# Side-chain substitutions in a glyoxalase minibinder

The starting design is a 66-residue, three-helix minibinder that lays its third helix across the strands of its target, glyoxalase.

Target sequence: MNRVTHFEIPSEHPEVSMKFFADVFGWKFEQFCEQQYWLAISGDESTPGINGAIMKPVERNQPVCNTINVQNLDETIQKIEKAGGKIVKPKFAIPSYGWLAFFMDTDGNCHGIVEEDKAAR

Starting design: SKEERVRELALELIDKAKNGEPISNEALFEFWDTVLAAVEEEGDEEALYLYRFVAWIVISEQRAQR

Structure prediction before any mutation:
């Protein structure tokens, strides 16, 4: 817990970006249906690292975003606020998966936090 | 509402992916169209965040089961 488990890299030209990461790092990609969203497979599951995504932005100025898995979202939110961070998207459910929120750290960088909970609605 | 429909569709997609059930392209397009409608017609910007995580969860689950 408390580790980054997912990342998103927005790109206005996803095919160009995917070729770059494939050529330099050997990443592989799988498209979500016919959507402008690709799972980025950064390496073999037996090696250190995490998978993420490359996607066409769905929001203006969408940043690179890391998501941290946490044990207790409400407790983490309180710690973030006490430490000088700011919650920019309040807690909401990912149905049958868990709870998600987004925060800005003390430098204004945006991050996600997720608590797994199969009962989330 | 479109907001409620987005969450219903998200639940269905995630449950199907976890259970190894097939998901049609039509269902995936309906989800995206409903997300867009929730944003445009009802101001539900949260739906865009939900789309990003549903996409990641669904494709990751489908890959793990191959």
């Amino acid at each position: 817990m408390n580790r980054v488990t997912h990342f998103e890299i927005p790109s206005e030209h996803p095919e160009v970006s995917m070729k770059f990461f494939a050529d330099v790092f050997g990443w592989k990609f799988e498209q979500f249906c016919e959507q402008q969203y690709w799972l980025a497979i950064s390496g073999d599951e037996s090696t250190p690292g995490i998978n993420g995504a490359i996607m066409k932005p769905v929001e203006r100025n969408q940043p690179v975003c890391n998501t941290i898995n946490v044990q207790n979202l409400d407790e983490t939110i309180q710690k973030i606020e006490k430490a000088g961070g700011k919650i920019v998207k309040p807690k909401f459910a990912i149905p049958s998966y868990g709870w998600l929120a987004f925060f800005m750290d003390t430098d204004g960088n945006c991050h996600g936090i997720v608590e797994e909970d199969k009962a989330a609605r | 509402s479109k907001e409620e429909r987005v969450r219903e569709l998200a639940l269905e997609l995630i449950d199907k992916a976890k259970n190894g059930e097939p998901i049609s392209n039509e269902a995936l397009f309906e989800f995206w169209d409903t997300v867009l409608a929730a944003v445009e017609e009802e101001g539900d910007e949260e739906a865009l965040y939900l789309y990003r995580f549903v996409a990641w969860i669904v494709i990751s689950e489908q890959r793990a089961q191959r």

On helix 3, Arg52 forms salt bridges with target Glu8 and Glu59, while Tyr49, Phe53, Trp56 and Ile59 supply much of the packing. Helix 1 meets the target's Pro95–Ser96 loop, and helix 2 lies along target Phe32–Gln35.

All structures and binding effects here are computed, not measured. Each candidate is built on and compared with the working design, the best so far, and its substitutions carry forward only if it ranks higher.

## Phe53→His + Arg66→Met

How does this pair fare? It ranks lower. His53 trades target His6 and Thr67 for Phe102, and Met66 gives up the terminal salt bridge to target Glu30. Either a polar ring among hydrophobic neighbours or the missing charge could be responsible.

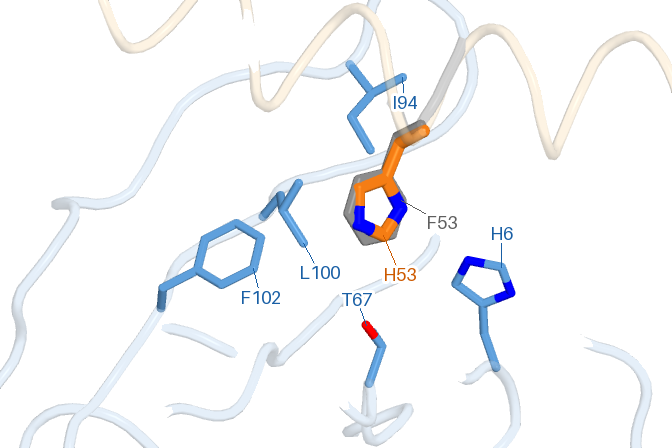
Phe53→His, with the old side chain gray, the new one orange, and target His6, Thr67, Ile94, Leu100 and Phe102 blue. These views use one predicted model apiece and draw its polar contacts as dashes; the text goes by what most predictions agree on, which may be fewer bonds.

## Ala10→Leu + Glu46→Asp

What do a larger hydrophobe and a shorter acid do? They are predicted to destabilize the complex greatly. Leu10 still meets target Pro95, while Asp46 leaves target Phe92 for a salt bridge with Lys89. Crowding at position 10 or lost packing may outweigh that bridge.

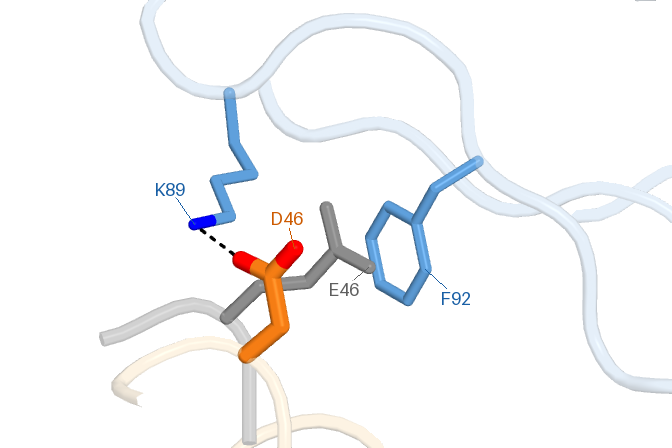
Glu46→Asp beside target Lys89 and Phe92.

## Arg7→Pro + Asp15→Glu + Arg52→Met + Phe53→Asp

Where does this combination rank? Far lower, and the binder cannot be placed reliably. Plausibly, proline disturbs helix 1, methionine cannot replace Arg52's salt bridges, and aspartate is ill suited to target Ile94 and Leu100.

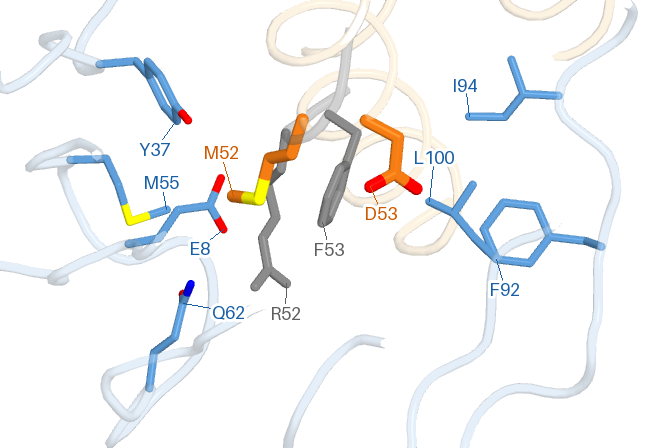
Arg52→Met + Phe53→Asp with target Glu8, Met55, Ile94 and Leu100.

## Ile59→Leu

Does moving a methyl branch matter? The candidate ranks higher and becomes the working design. Leu59 keeps target Gln31, Phe32 and Leu39 and exchanges Glu30 for Tyr37. Branching farther from the backbone probably suits both helix 3 and this partly aromatic patch.

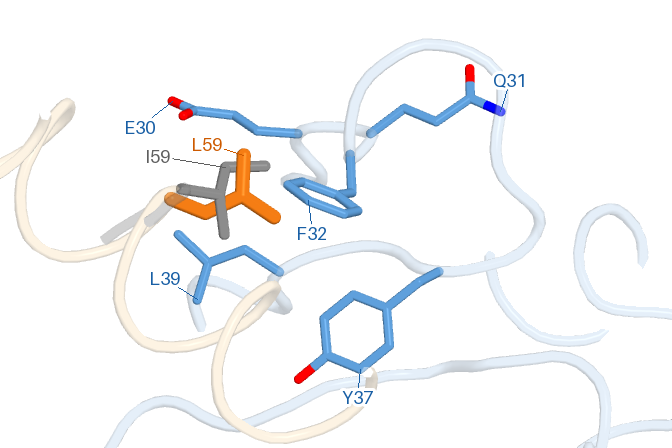
Ile59→Leu among target Glu30, Gln31, Phe32, Tyr37 and Leu39.

## Ile14→Phe + Trp56→His

What follows from these new rings? The candidate ranks far lower. His56 retains the hydrogen bond to target His6. Phe14 reaches target Ile94 and Tyr97 where Ile14 made only glancing contact, but its helix 1 neighbours lose contacts, suggesting that the bulk shifts the helix.

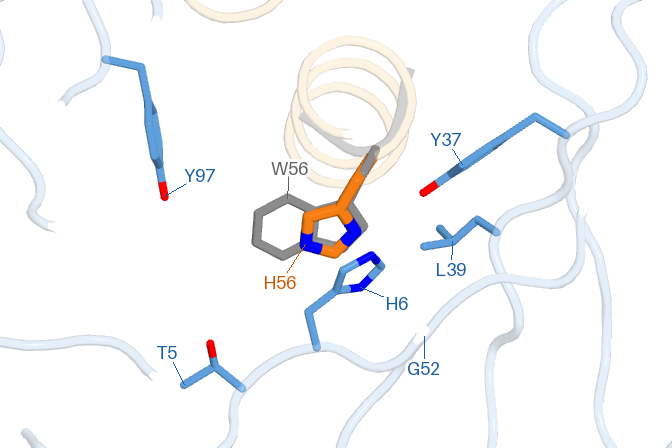
Trp56→His near target His6, Tyr37 and Tyr97.

## Trp32→Tyr + Leu48→Phe + Tyr49→Gly + Arg63→Pro

How do these changes to helices 2 and 3 compare? They are predicted to destabilize the complex. Gly49 forfeits tyrosine's broad packing and hydrogen bond to target Glu59, and Pro63 drops a salt bridge to target Glu30. Both may also weaken helix 3.

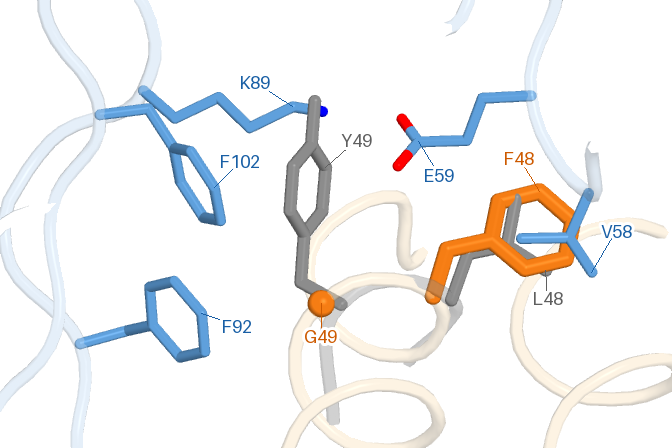
Leu48→Phe + Tyr49→Gly with target Val58, Glu59, Phe92 and Phe102.

## Lys18→Arg + Arg52→Leu + Phe53→Leu + Trp56→Arg

What happens when the arginines are rearranged? This candidate ranks far lower, with no dependable model of its contacts. Removing the partner of target Glu8 and Glu59 may contribute, as may adding charge at position 56.

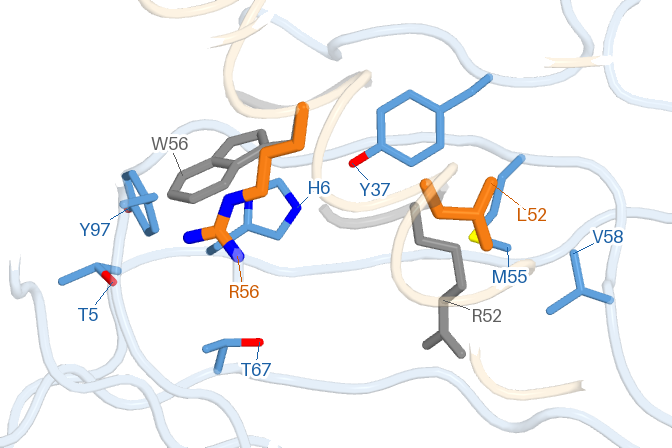
Arg52→Leu + Trp56→Arg with target His6, Tyr37 and Met55.

## Leu11→Ala + Phe29→Asn + Phe53→Val + Ala55→Ile

What if three side chains shrink and one grows? A large destabilization is predicted. Ala11 and Asn29 hardly reach the target, Val53 keeps only target Ile94 and Leu100, and Ile55 loses target Phe32. The losses are too scattered to blame one substitution.

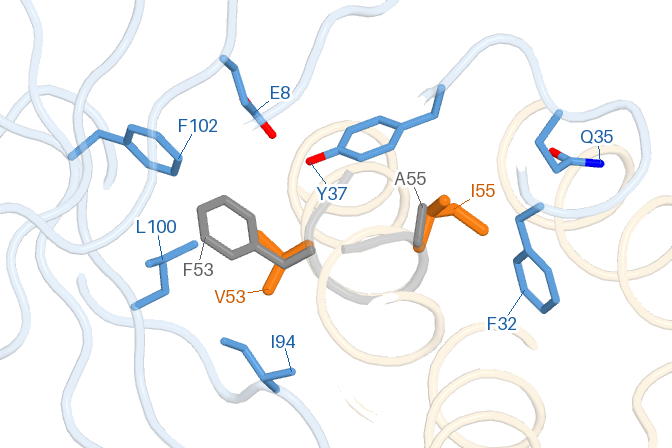
Phe53→Val + Ala55→Ile with target Phe32, Tyr37, Ile94 and Leu100.

## Ile14→Arg

How does arginine fare at this helix 1 position? It ranks far lower. Both side chains merely brush the target, yet binder Asp15 and Lys18 lose their hydrogen bonds to target Ser96. Isoleucine probably helps position helix 1, so a residue can matter with little direct contact.

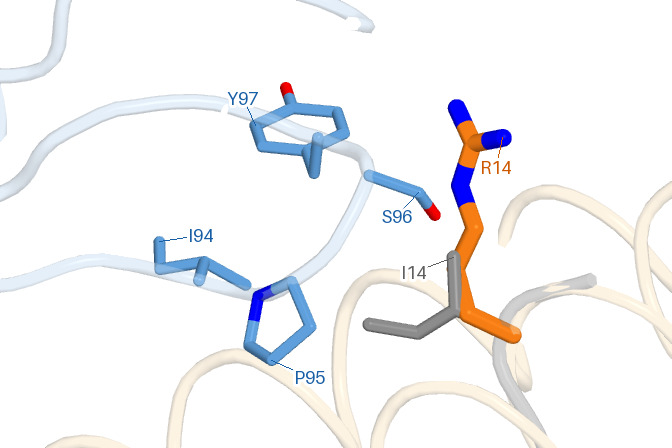
Ile14→Arg near target Ile94, Pro95, Ser96 and Tyr97.

## Leu11→Ile + Leu50→Phe + Arg52→Val + Ala55→Ile

What does this hydrophobic set do? It is predicted to destabilize the complex severely. Phe50 adds target Pro95, but Val52 keeps only target Met55, losing arginine's salt bridges, and helix 1 loses its hydrogen bonds to target Ser96. The added packing apparently cannot compensate.

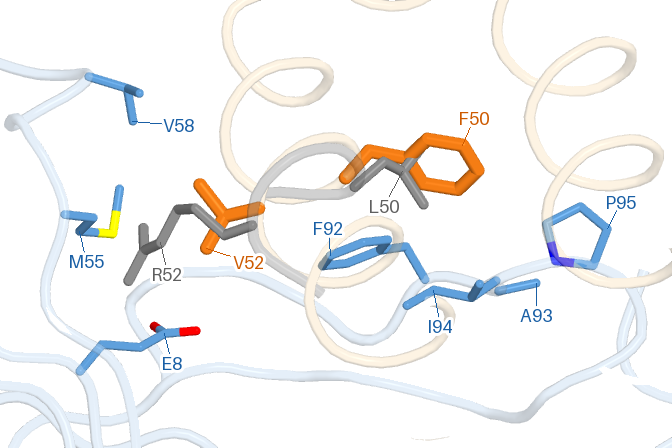
Leu50→Phe + Arg52→Val with target Glu8, Met55, Phe92 and Pro95.

## Trp56→Ile

Can isoleucine stand in for tryptophan? The candidate ranks lower. Ile56 rests against target His6 and Leu39 but cannot supply the hydrogen bond to His6, and binder Phe53 loses target Phe102. Branching close to the backbone may fit poorly here.

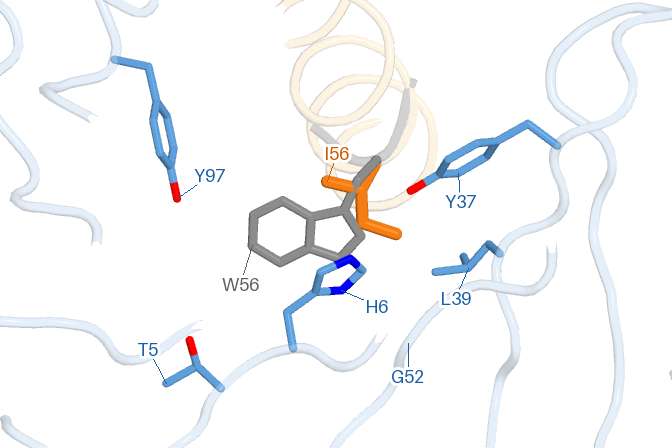
Trp56→Ile near target His6, Tyr37 and Leu39.

## Trp56→Leu

Can leucine do so? The rank is essentially unchanged, and Trp56 stays. Leu56 also touches target His6 without a hydrogen bond, which suggests that the bond is dispensable and that isoleucine's problem is shape.

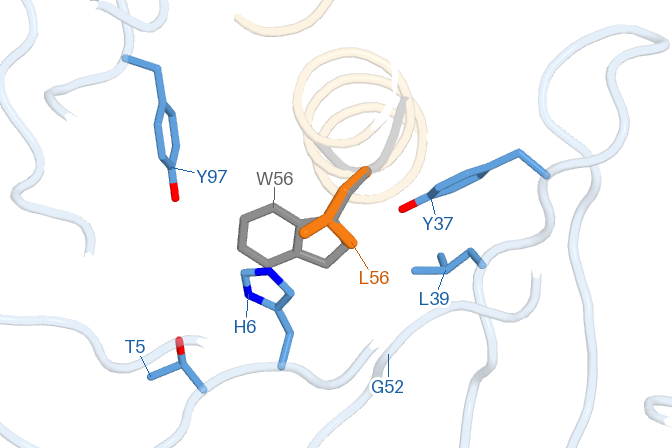
Trp56→Leu near target His6, Tyr37 and Leu39.

## Leu11→Glu + Leu28→Gly

What comes of replacing two leucines? The pair is predicted to stabilize the complex, and both enter the working design. Glu11 keeps target Pro95 while adding a hydrogen bond to Ser96 and a salt bridge with Arg121. Gly28 largely gives up target Phe32 and Cys33. Charge pairing is a plausible source of the gain, though neither substitution is tested alone.

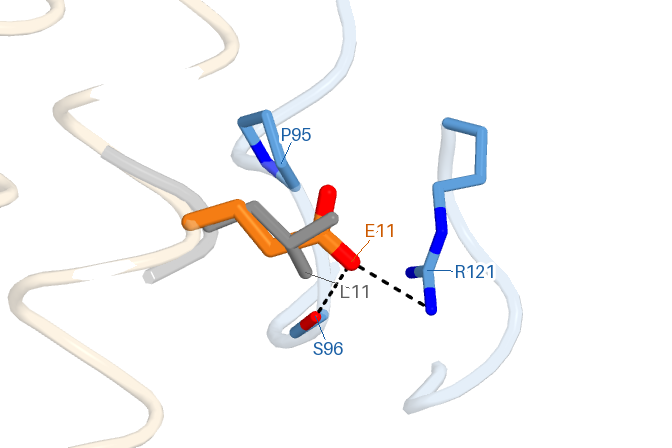
Leu11→Glu beside target Pro95, Ser96 and Arg121.

## Phe29→Gln

Does an amide on helix 2 make a difference? It ranks about level and is not kept. Gln29 replaces packing against target Glu34 and Gln35 with a hydrogen bond to Gln35. Binder Tyr51 loses its own bond to that residue, perhaps cancelling any benefit.

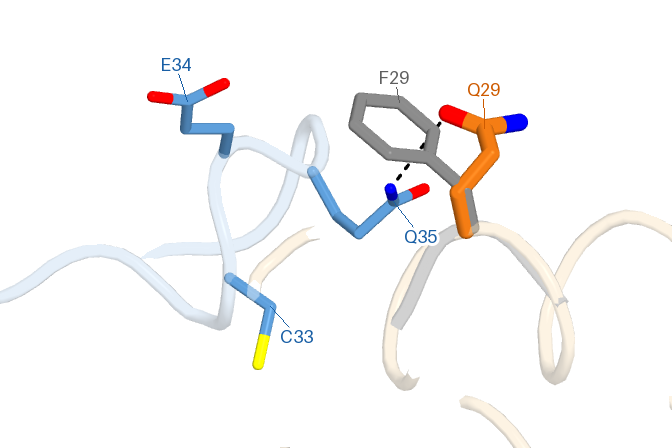
Phe29→Gln beside target Cys33, Glu34 and Gln35.

## Ile14→Ser + Asn25→Arg + Tyr49→Leu + Leu59→Trp

How does a change to every helix fare? It ranks far lower. Ser14, Arg25 and Trp59 make new polar links to target Pro95, Glu34 and Glu30, respectively, while Leu49 loses target Glu59. These contacts alone do not explain so large a drop; losing Ile14's support may contribute.

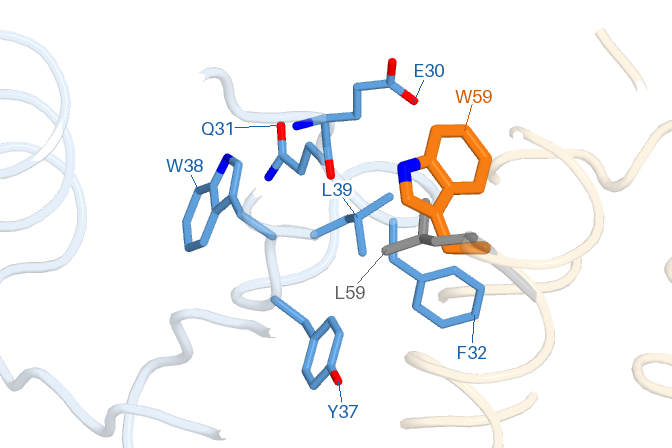
Leu59→Trp among target Glu30, Gln31, Phe32 and Leu39.

## Glu45→Arg

What does reversing this binder charge do? The rank holds steady, so the working design stands. Glu45 only grazes target Lys89. Arg45 pairs with target Glu59, but binder Arg52 loses that same partner, so one salt bridge seems simply to replace another.

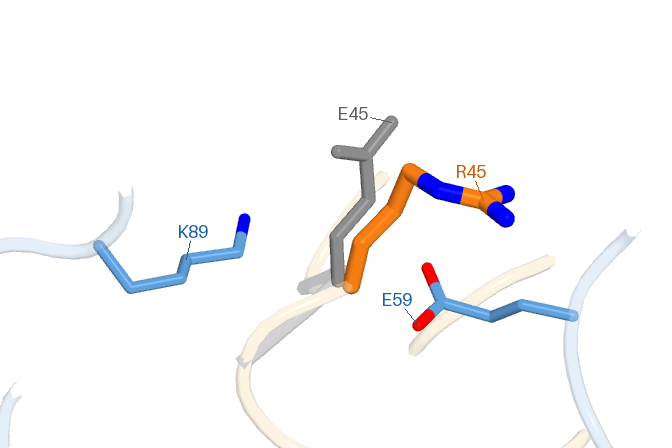
Glu45→Arg near target Glu59 and Lys89.

## Glu11→Arg + Ala55→Pro + Trp56→Tyr + Arg66→Gln

Where does this mixture rank? About the same, and it is set aside. Salt bridges to target Arg121 and Glu30 disappear, while Pro55 keeps alanine's contacts. Tyr56 loses the hydrogen bond to target His6 but adds Leu39 and Gly52, possibly offsetting the losses.

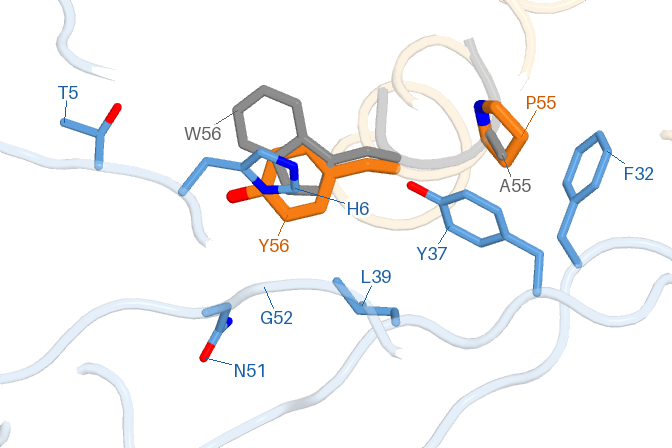
Ala55→Pro + Trp56→Tyr with target His6, Phe32, Tyr37 and Leu39.

## Ala55→Glu

How does an acid fare midway along helix 3? It is predicted to destabilize the complex. Glu55 meets target Phe32 and Tyr37 just as alanine does, probably at the cost of partly burying an unpaired charge.

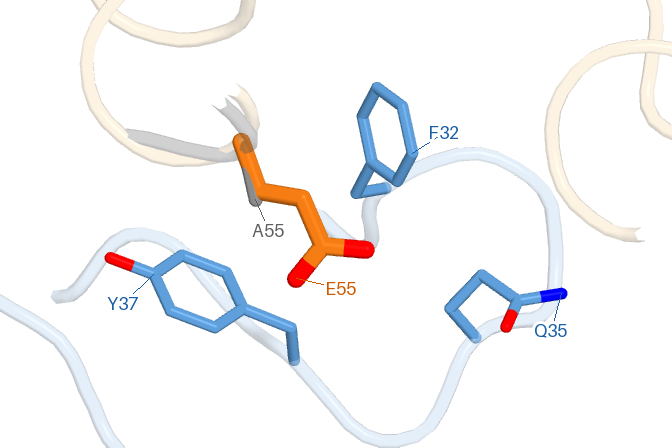
Ala55→Glu beside target Phe32, Gln35 and Tyr37.

## Glu3→Ser + Lys18→Tyr + Phe29→Gln + Phe53→Ala

What if one ring arrives and two leave? The candidate ranks higher, and all four substitutions carry forward. Tyr18 keeps lysine's hydrogen bond to the target Ser96 backbone and adds packing against Ser96 and Lys118. Gln29 bonds to target Gln35, Ala53 retains only target Ile94, and position 3 still has no lasting contact. Tyr18 may drive the gain, but is not tested alone. In this setting, Phe53's ring is dispensable despite its broad contacts.

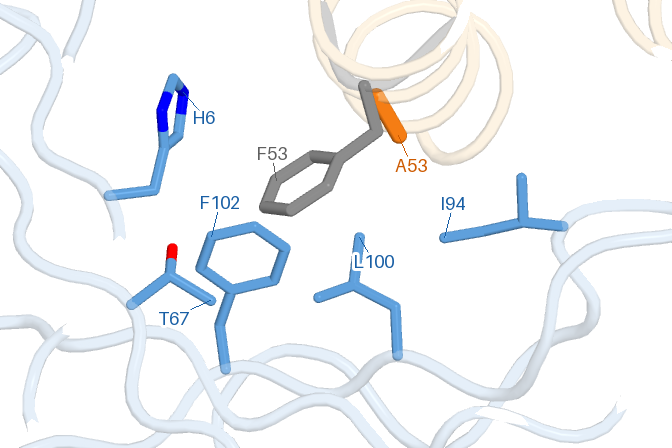
Phe53→Ala with target His6, Thr67, Ile94, Leu100 and Phe102.

## The resulting design

The best design overall carries Glu3→Ser + Leu11→Glu + Lys18→Tyr + Leu28→Gly + Phe29→Gln + Phe53→Ala + Ile59→Leu. It ranks far higher than the start, and its interface is predicted with confidence.

Final sequence: SKSERVRELAEELIDKAYNGEPISNEAGQEFWDTVLAAVEEEGDEEALYLYRAVAWIVLSEQRAQR

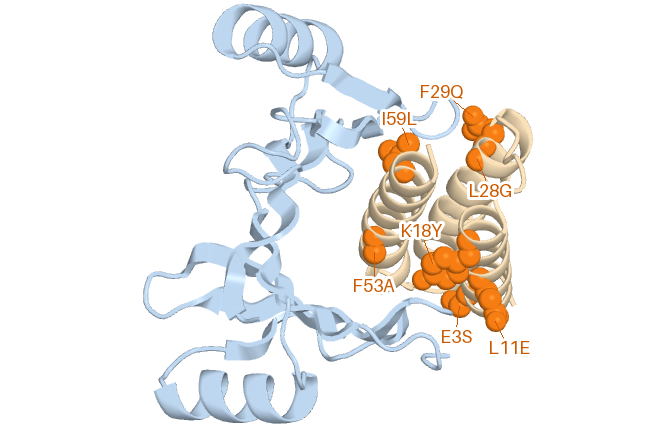
The final complex, with the target pale blue, the binder pale orange and side chains that differ from the start as orange spheres.

## What this target wants

On binder helix 3, the predictions favor leucine at 59 against target Phe32, Tyr37 and Leu39, tryptophan or leucine at 56 against target His6, and a small, uncharged residue at 55. They also favor keeping Arg52 for target Glu8 and Glu59, and Tyr49 for target Glu59, Phe92 and Phe102, although these two are replaced only in combinations. Position 53 can be as small as alanine.

On helix 1, they favor Ile14 as an apparent support, hydrogen bonds to target Ser96 and, on evidence from combinations, Glu11 facing target Arg121 and Tyr18 facing target Lys118. Helix 2 appears more forgiving at positions 28 and 29.

The predictions most directly disfavor arginine at binder position 14, glutamate at 55 and isoleucine at 56. They show little reward for a new polar contact that takes its partner from an existing one.